# Nanobody variants against a *Halolamina* pyrophosphohydrolase

The target was pyrimidine (deoxy)nucleoside triphosphate pyrophosphohydrolase from *Halolamina*.

Target sequence: MSRQFAVTQKAVLFGPERRLLLLENEAGVWELPGGQLHTGEQPVPGLQRAIRETTGLDASVDGPILNSAWEIDEGGAFAAVYRARSPTEQATLAGDHVRAVWLAPDEALERDLNSTQKRAIELAGDS

Starting nanobody, numbered sequentially: EVQLLESGGGEVQPGGSLRLSCAASGFTSSNYITSWYRQAPGKQREWVSVIFNDGSTLYAESVKGRFTISRDNAKNTLYLQMSSLRAEDTAVYYCAKFDLGSLEPAIQYWGQGTLVTVKP

Backbone model:
């Protein structure tokens, strides 16, 4: 039997003023917007759905900038990060996240993010 | 603060049923996958079942058709309904959550376990 992979997708999501969105959950952990790809979804529509569900924003996805994969005991995880744009910074958070902030890339890099999240932000800002 | 607490274990006759619960606190409905594992005496820990954010599920072949994973998001609780129990199902059962939102191997969250004993 083939190994199963959970697939997650995230965006470095820029608003109209060259700021990107970070979300904070109830545990104080910062993350990029996005979520798990559902069975039967194509990548871009799935990422757009996840962003809309968590933030109320309609994102235009520019393209992938980073992926990673790792093992989970019975299979694996695959992550893809995209550069994306929102026409507004007016987010409406779902109950899963307690705070949304729009930060210039340099400010975002000062947040308590792990190295892979920071690399995604750097790559998205370079282009 | 993230915590997972299993309950519902106990002694049962072959062919019997049990329902395990895993109460979670400090988790949101963020980008986690949630699973049951078990460890029989003298054996390596083995995966039992997983539920994904969209509600889809997967099962180890040894439990397929006998065990059902489910969750109640309002109560932040994971369940494992076990039926047609066999002696080989005797184990300590653990729930676990794995964070996918970090984009790299992240801290795995584990409960302390609940013992299920299927009597001979």
């Amino acid at each position: 039997m083939s190994r199963q992979f959970a697939v997650t997708q995230k965006a470095v999501l820029f608003g109209p003023e060259r700021r990107l969105l970070l979300l904070e959950n109830e545990a104080g952990v910062w993350e990029l917007p996005g979520g798990q790809l559902h069975t039967g979804e194509q990548p871009v529509p799935g990422l757009q759905r996840a962003i809309r569900e968590t933030t109320g924003l309609d994102a235009s996805v520019d393209g992938p900038i980073l992926n990673s994969a790792w093992e989970i005991d019975e299979g694996g995880a695959f992550a893809a990060v995209y550069r994306a744009r929102s026409p507004t910074e007016q987010a409406t958070l779902a109950g899963d996240h307690v705070r949304a902030v729009w930060l210039a890339p340099d400010e975002a890099l000062e947040r308590d993010l792990n190295s892979t999240q920071k690399r995604a932000i750097e790559l998205a800002g370079d282009s | 603060e993230v915590q997972l607490l299993e309950s519902g274990g106990g002694e049962v006759q072959p062919g019997g049923s049990l329902r395990l619960s895993c109460a979670a606190s400090g988790f949101t409905s963020s980008n986690y996958i949630t699973s049951w594992y078990r460890q029989a005496p003298g054996k390596q820990r083995e995966w039992v079942s997983v539920i994904f954010n969209d509600g889809s599920t997967l099962y180890a072949e040894s439990v397929k058709g006998r065990f059902t994973i489910s969750r109640d998001n309002a109560k932040n609780t994971l369940y494992l309904q076990m039926s047609s129990l066999r002696a080989e199902d005797t184990a300590v059962y653990y729930c676990a959550k794995f964070d996918l939102g970090s984009l790299e191997p992240a801290i795995q969250y584990w409960g302390q376990g609940t013992l299920v004993t299927v009597k001979p």

All structures and effects on binding came from computation rather than experiment.

## The three CDR loops

The first variant, N31H/N53Y/P105D, changed one residue in each CDR and decreased predicted affinity. Neither it nor the starting nanobody could be placed reliably on the target, so contacts offered no explanation.

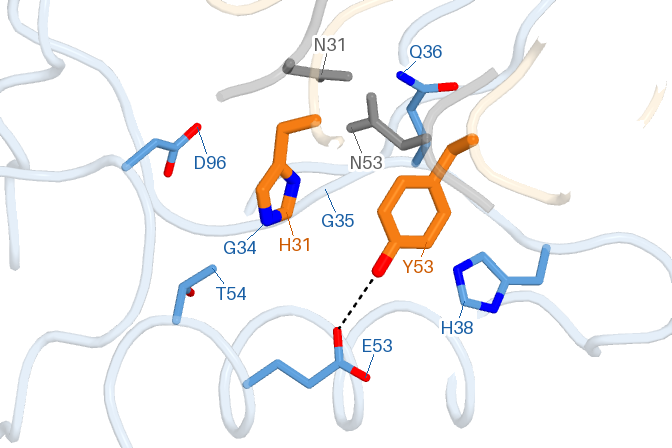
N31H and N53Y near target Q36, H38 and D96, with old side chains gray, new ones orange and target residues blue. Each close-up shows one of several predicted models, with close polar atoms joined by dashes; some don't hold up in repeat predictions, and the text doesn't count them.

L100Q/S102A, in CDR3, also lowered predicted affinity. The swaps made one side chain polar and removed a hydroxyl from another, but the binding mode remained uncertain.

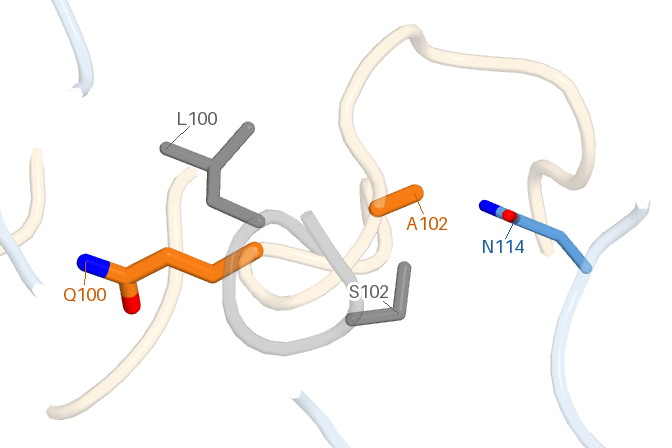
L100Q/S102A near target N114, with the old binder laid onto the new pose.

Predicted affinity fell with F98H/L100A as well. Both swaps reduced the hydrophobic surface of CDR3, a possible cause that could not be checked without a dependable complex.

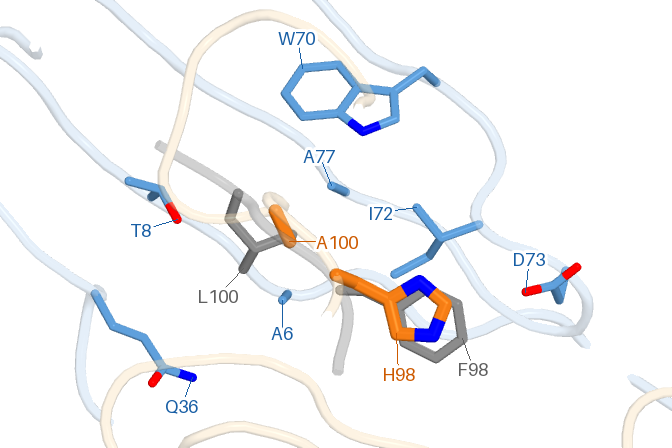
F98H/L100A with target T8, Q36, W70 and I72.

S29F/F52Y/L103K decreased predicted affinity, leaving the start as the parent sequence. It added a ring to CDR1, a hydroxyl to CDR2 and a charge to CDR3, again without a well-defined pose.

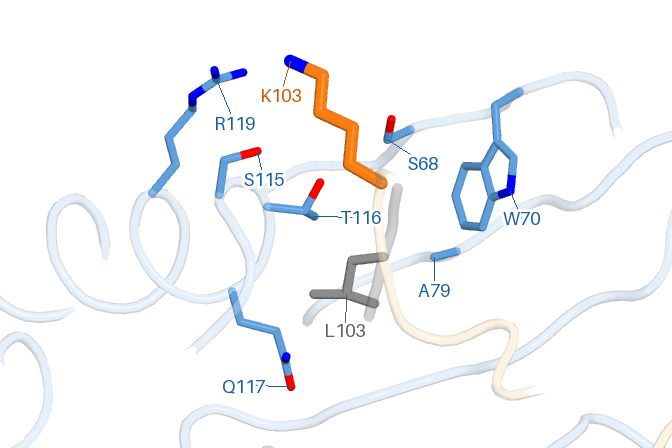
L103K near target W70, A79, T116 and Q117.

## The flanks of CDR3

P105R/Q108R greatly increased predicted affinity and became the parent sequence. In a complex that could now be modelled reliably, binder R105 formed a salt bridge with target D112, hydrogen-bonded to the L113 backbone and lay against N114. Binder R108 paired with target E74. Matching two acidic loops probably helped to fix the orientation, although neither swap was made alone.

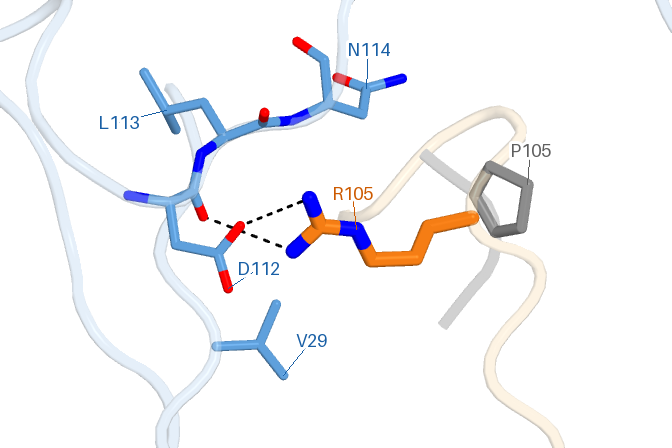
P105R with target D112, L113 and N114, the old binder superimposed on the new pose.

With F98I/R108E, predicted affinity decreased. Reversing the charge at 108 removed the salt bridge to target E74, while binder I98 only grazed that glutamate and lost the packing that F98 had made against target I72. Either loss could have outweighed the contacts gained elsewhere.

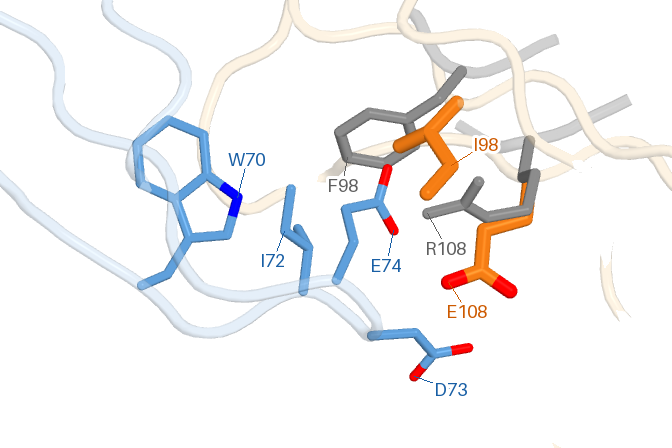
F98I/R108E beside target I72, D73 and E74.

## Position 33 and the neighbouring CDR2

I33L/F52L/N53S raised predicted affinity, and all three swaps were carried forward. In CDR1, residue 33 moved its packing from target E74 to A6, which binder F52 had covered; the smaller L52 only brushed target Q36. Binder S53 kept the asparagine's contacts with target Q36 and H38 and added a hydrogen bond to Q36. Smaller CDR2 residues may have let both loops settle better, but the contributions were not separated.

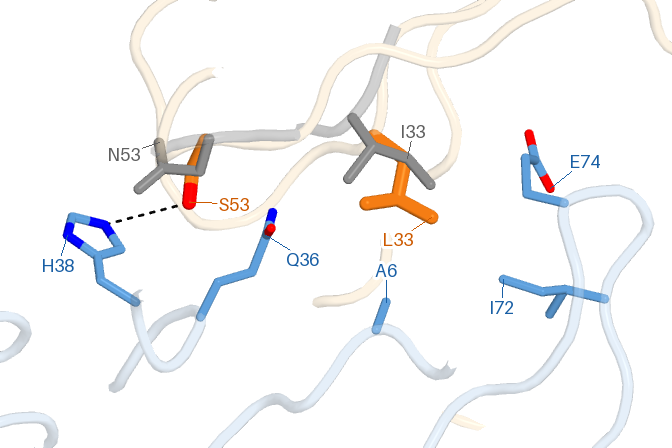
I33L and N53S with target A6, Q36, H38 and E74.

On this parent sequence, L33F decreased predicted affinity. The ring lay against target I72 and E74 instead of A6, and binder S53 lost hydrogen bonds to target Q36 and H38. The extra bulk apparently disturbed CDR2.

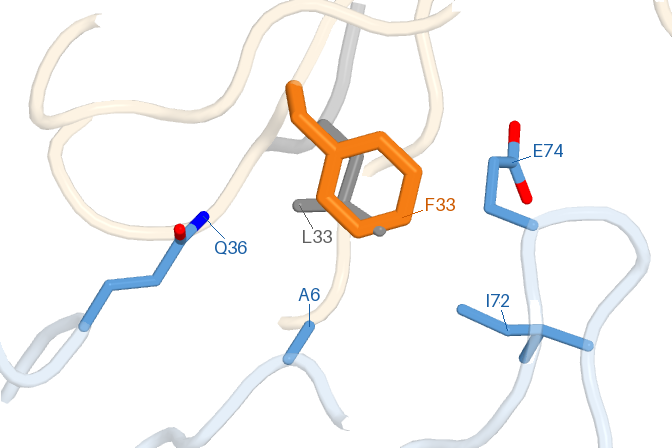
L33F among target A6, Q36, I72 and E74.

L33H caused a large decrease in predicted affinity. Leucine had rested on target A6, whereas the histidine variant had no reliable placement. A polar ring may have suited that small nonpolar contact poorly.

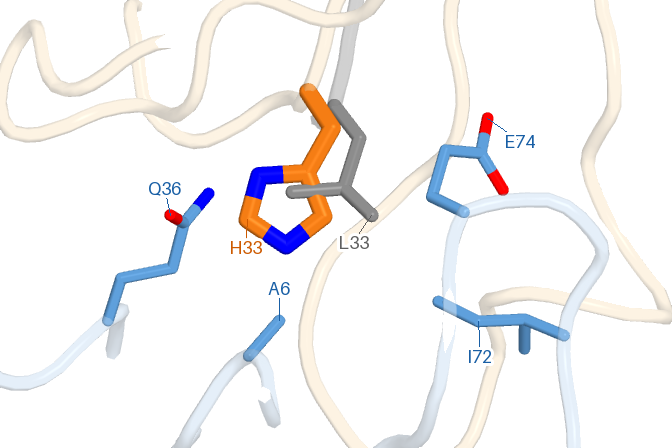
L33H near target A6, I72 and E74, with the variant laid onto the earlier design's pose.

## The loops around target Q36

Predicted affinity dropped sharply with D54R/L100Q/Y109I. Binder R54 still touched target T39 but lacked the aspartate's hydrogen bonds to it. In CDR3, L100 had packed against target T8, Q36 and W70, while Q100 made only glancing contacts, and I109 lost the tyrosine's contact with target A27. The pose shifted, perhaps because several supports went at once.

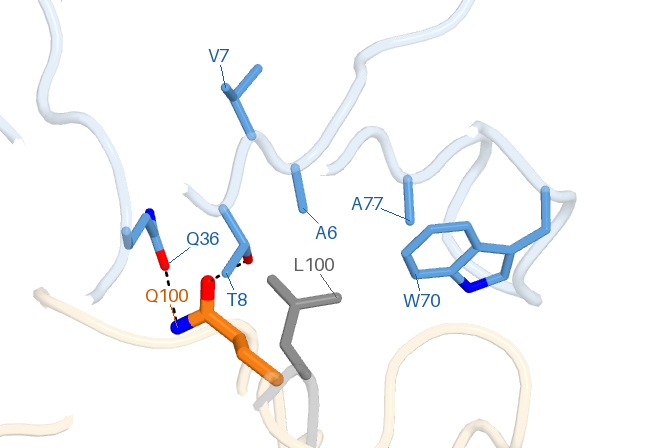
L100Q with target V7, T8, Q36 and W70.

S53Y/D54Y/S102D greatly decreased predicted affinity. The tyrosines leaned on target H38 and T39, replacing the hydrogen bonds that CDR2 had made to these residues and to target Q36. Binder D102 gained contacts with target V29 and N114, but these seemingly could not offset the loss of that polar network.

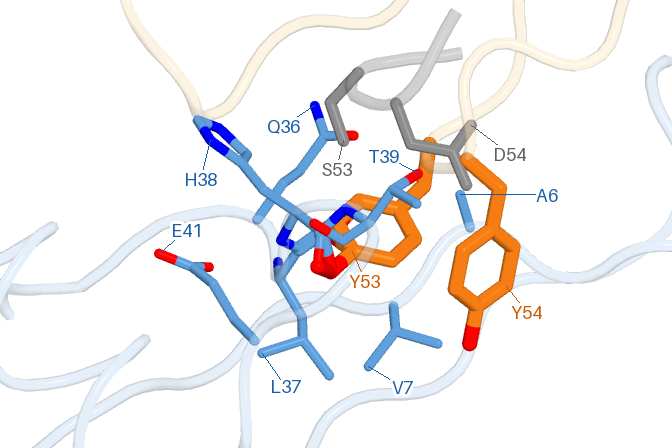
S53Y and D54Y near target Q36, H38 and T39, with the old binder laid onto the new pose.

The CDR1 swap Y32S lowered predicted affinity. Serine kept the backbone hydrogen bond to target Q36 but lost the tyrosine's bonds to target N25 and D96, along with its packing on D96. It was probably too short to reach them.

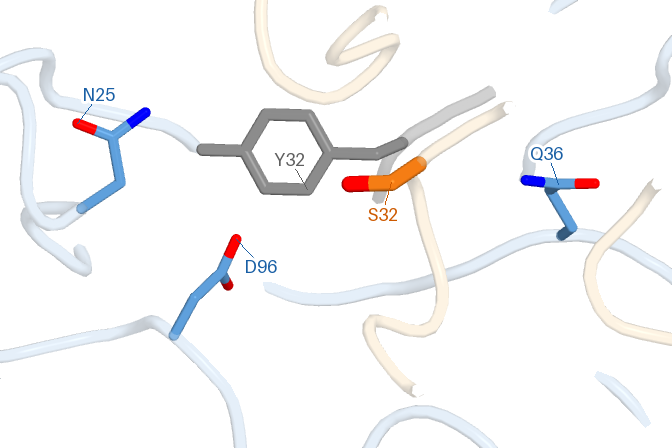
Y32S with target N25, Q36 and D96.

A steep decrease in predicted affinity followed L52K. Leucine had scarcely met target Q36, and lysine scarcely met target G28, so direct contacts explained little. The cost may have been indirect, since hydrogen bonds from binder S53 to target Q36 and from binder N31 to target E31 disappeared.

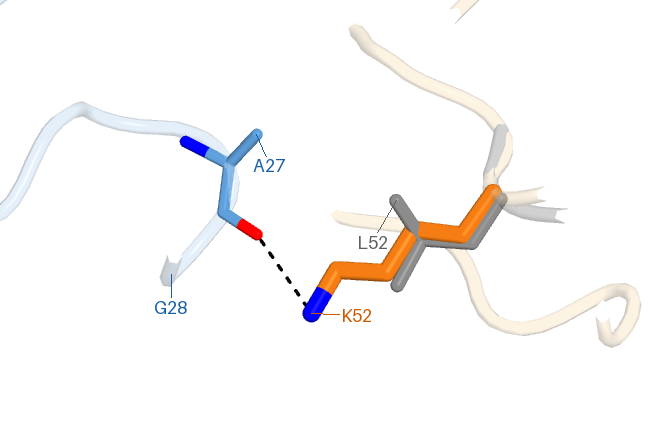
L52K near target A27 and G28, the old binder superimposed on the new pose.

## CDR3 and the adjoining CDR1

L103Q/E104Y strongly decreased predicted affinity. In the parent sequence, L103 nestled among target K10, W70, A79, T116 and Q117, and binder E104 hydrogen-bonded to target S68, N114 and T116. The variant could not be positioned with confidence, suggesting that at least one of these two residues anchored the loop.

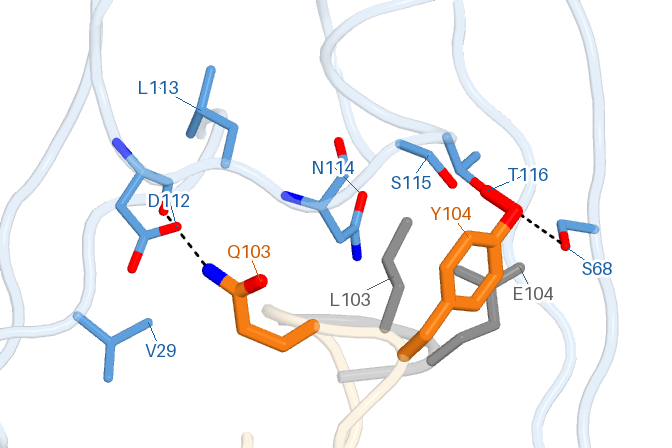
L103Q/E104Y with target S68, N114 and T116.

F98L increased predicted affinity and entered the parent sequence. Leucine packed against target I72 just as phenylalanine had. Elsewhere, binder R108 gained a second salt bridge, to target D73, and binder N31 exchanged its bond to target E31 for contacts with T8 and G35. The smaller side chain may have allowed a better overall fit, despite some lost CDR1 contacts.

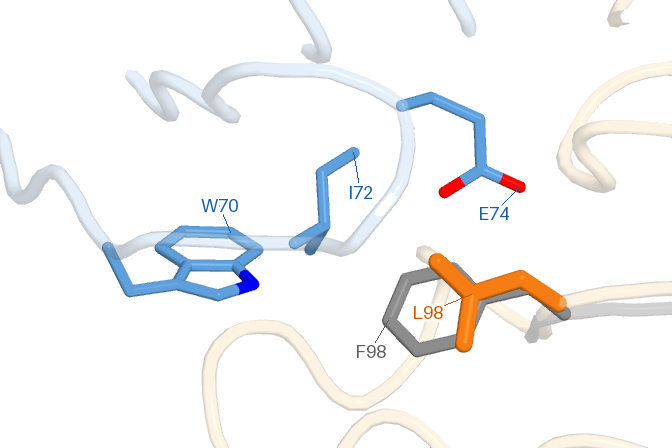
F98L beside target W70, I72 and E74.

Predicted affinity declined with L33W. Tryptophan spread beyond target A6 to Q4, F5, I72 and E74, but binder N31 lost its contacts with target T8 and G35, and binder D99 approached the like-charged target D96. As with phenylalanine, broader local packing seemed to come at the expense of neighbouring interactions.

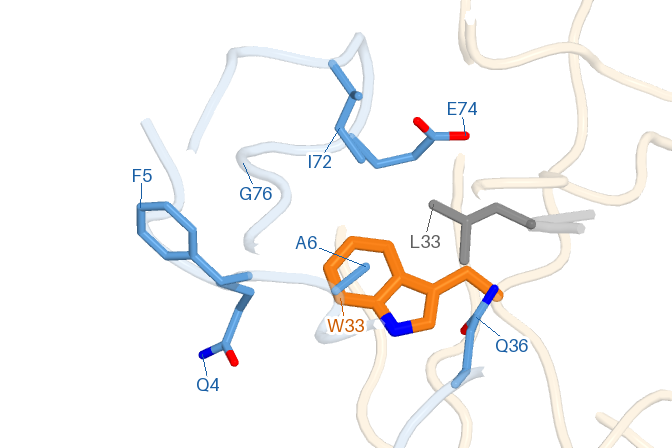
L33W among target Q4, F5, A6, I72 and E74.

L58F/R105Y/R108Q produced a large decrease in predicted affinity. Residue 58, in CDR2, still lay against target Q4, but the salt bridges to target D112, D73 and E74 gave way to marginal contacts. Removal of the two arginines was therefore the likelier cause.

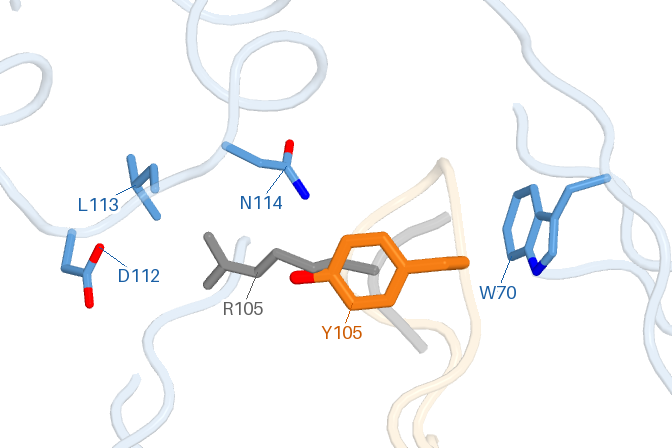
R105Y with target W70, D112 and N114.

R105K decreased predicted affinity steeply. Although it kept the charge, lysine lost both the salt bridge to target D112 and the packing on N114, and only skimmed target W70. The site appeared to need the reach and flat, hydrogen-bonding guanidinium group of arginine.

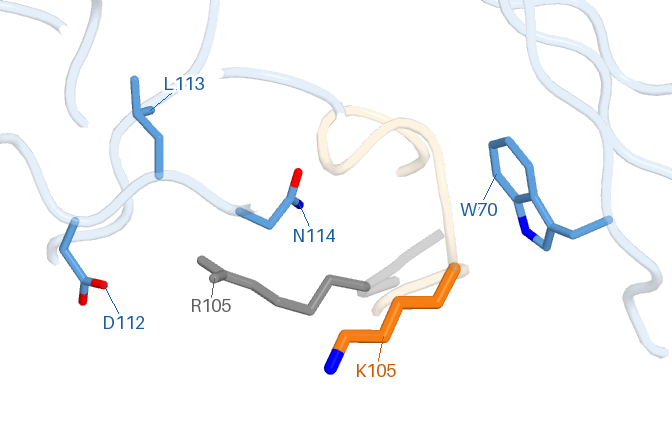
R105K with target W70, D112 and N114.

## The interface as a whole

The best design carried I33L/F52L/N53S/F98L/P105R/Q108R, with a confidently modelled interface and far higher predicted affinity than the start.

Final sequence: EVQLLESGGGEVQPGGSLRLSCAASGFTSSNYLTSWYRQAPGKQREWVSVILSDGSTLYAESVKGRFTISRDNAKNTLYLQMSSLRAEDTAVYYCAKLDLGSLERAIRYWGQGTLVTVKP

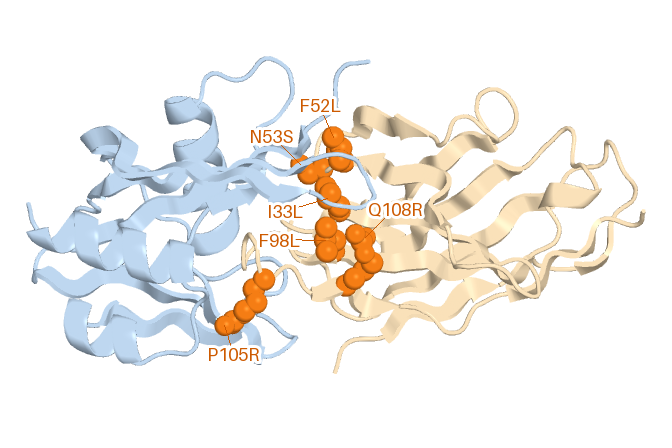
The final complex, with the target pale blue, the binder pale orange and side chains that differ from the start as orange spheres.

The predictions favored a binder with arginines at 105 and 108, facing target D112 and D73/E74. Elsewhere in CDR3, they favored leucine at 98 against target I72, leucines at 100 and 103 for packing, and glutamate at 104 for hydrogen bonds, although 100, 103, 104 and 108 were changed only alongside other positions. In CDR1 and CDR2, they preferred a tyrosine at 32 that reached target N25 and D96, leucines at 33 and 52, and short polar residues at 53 and 54 that bonded to target Q36, H38 and T39.

Single swaps argued against rings at 33, serine at 32, and lysine at 52 or 105. Combined swaps also cautioned against bulky residues at 53 and 54, polar ones at 100 and 103, and an acid at 108. Neither a conserved charge nor a wider patch of contact was enough to preserve predicted affinity.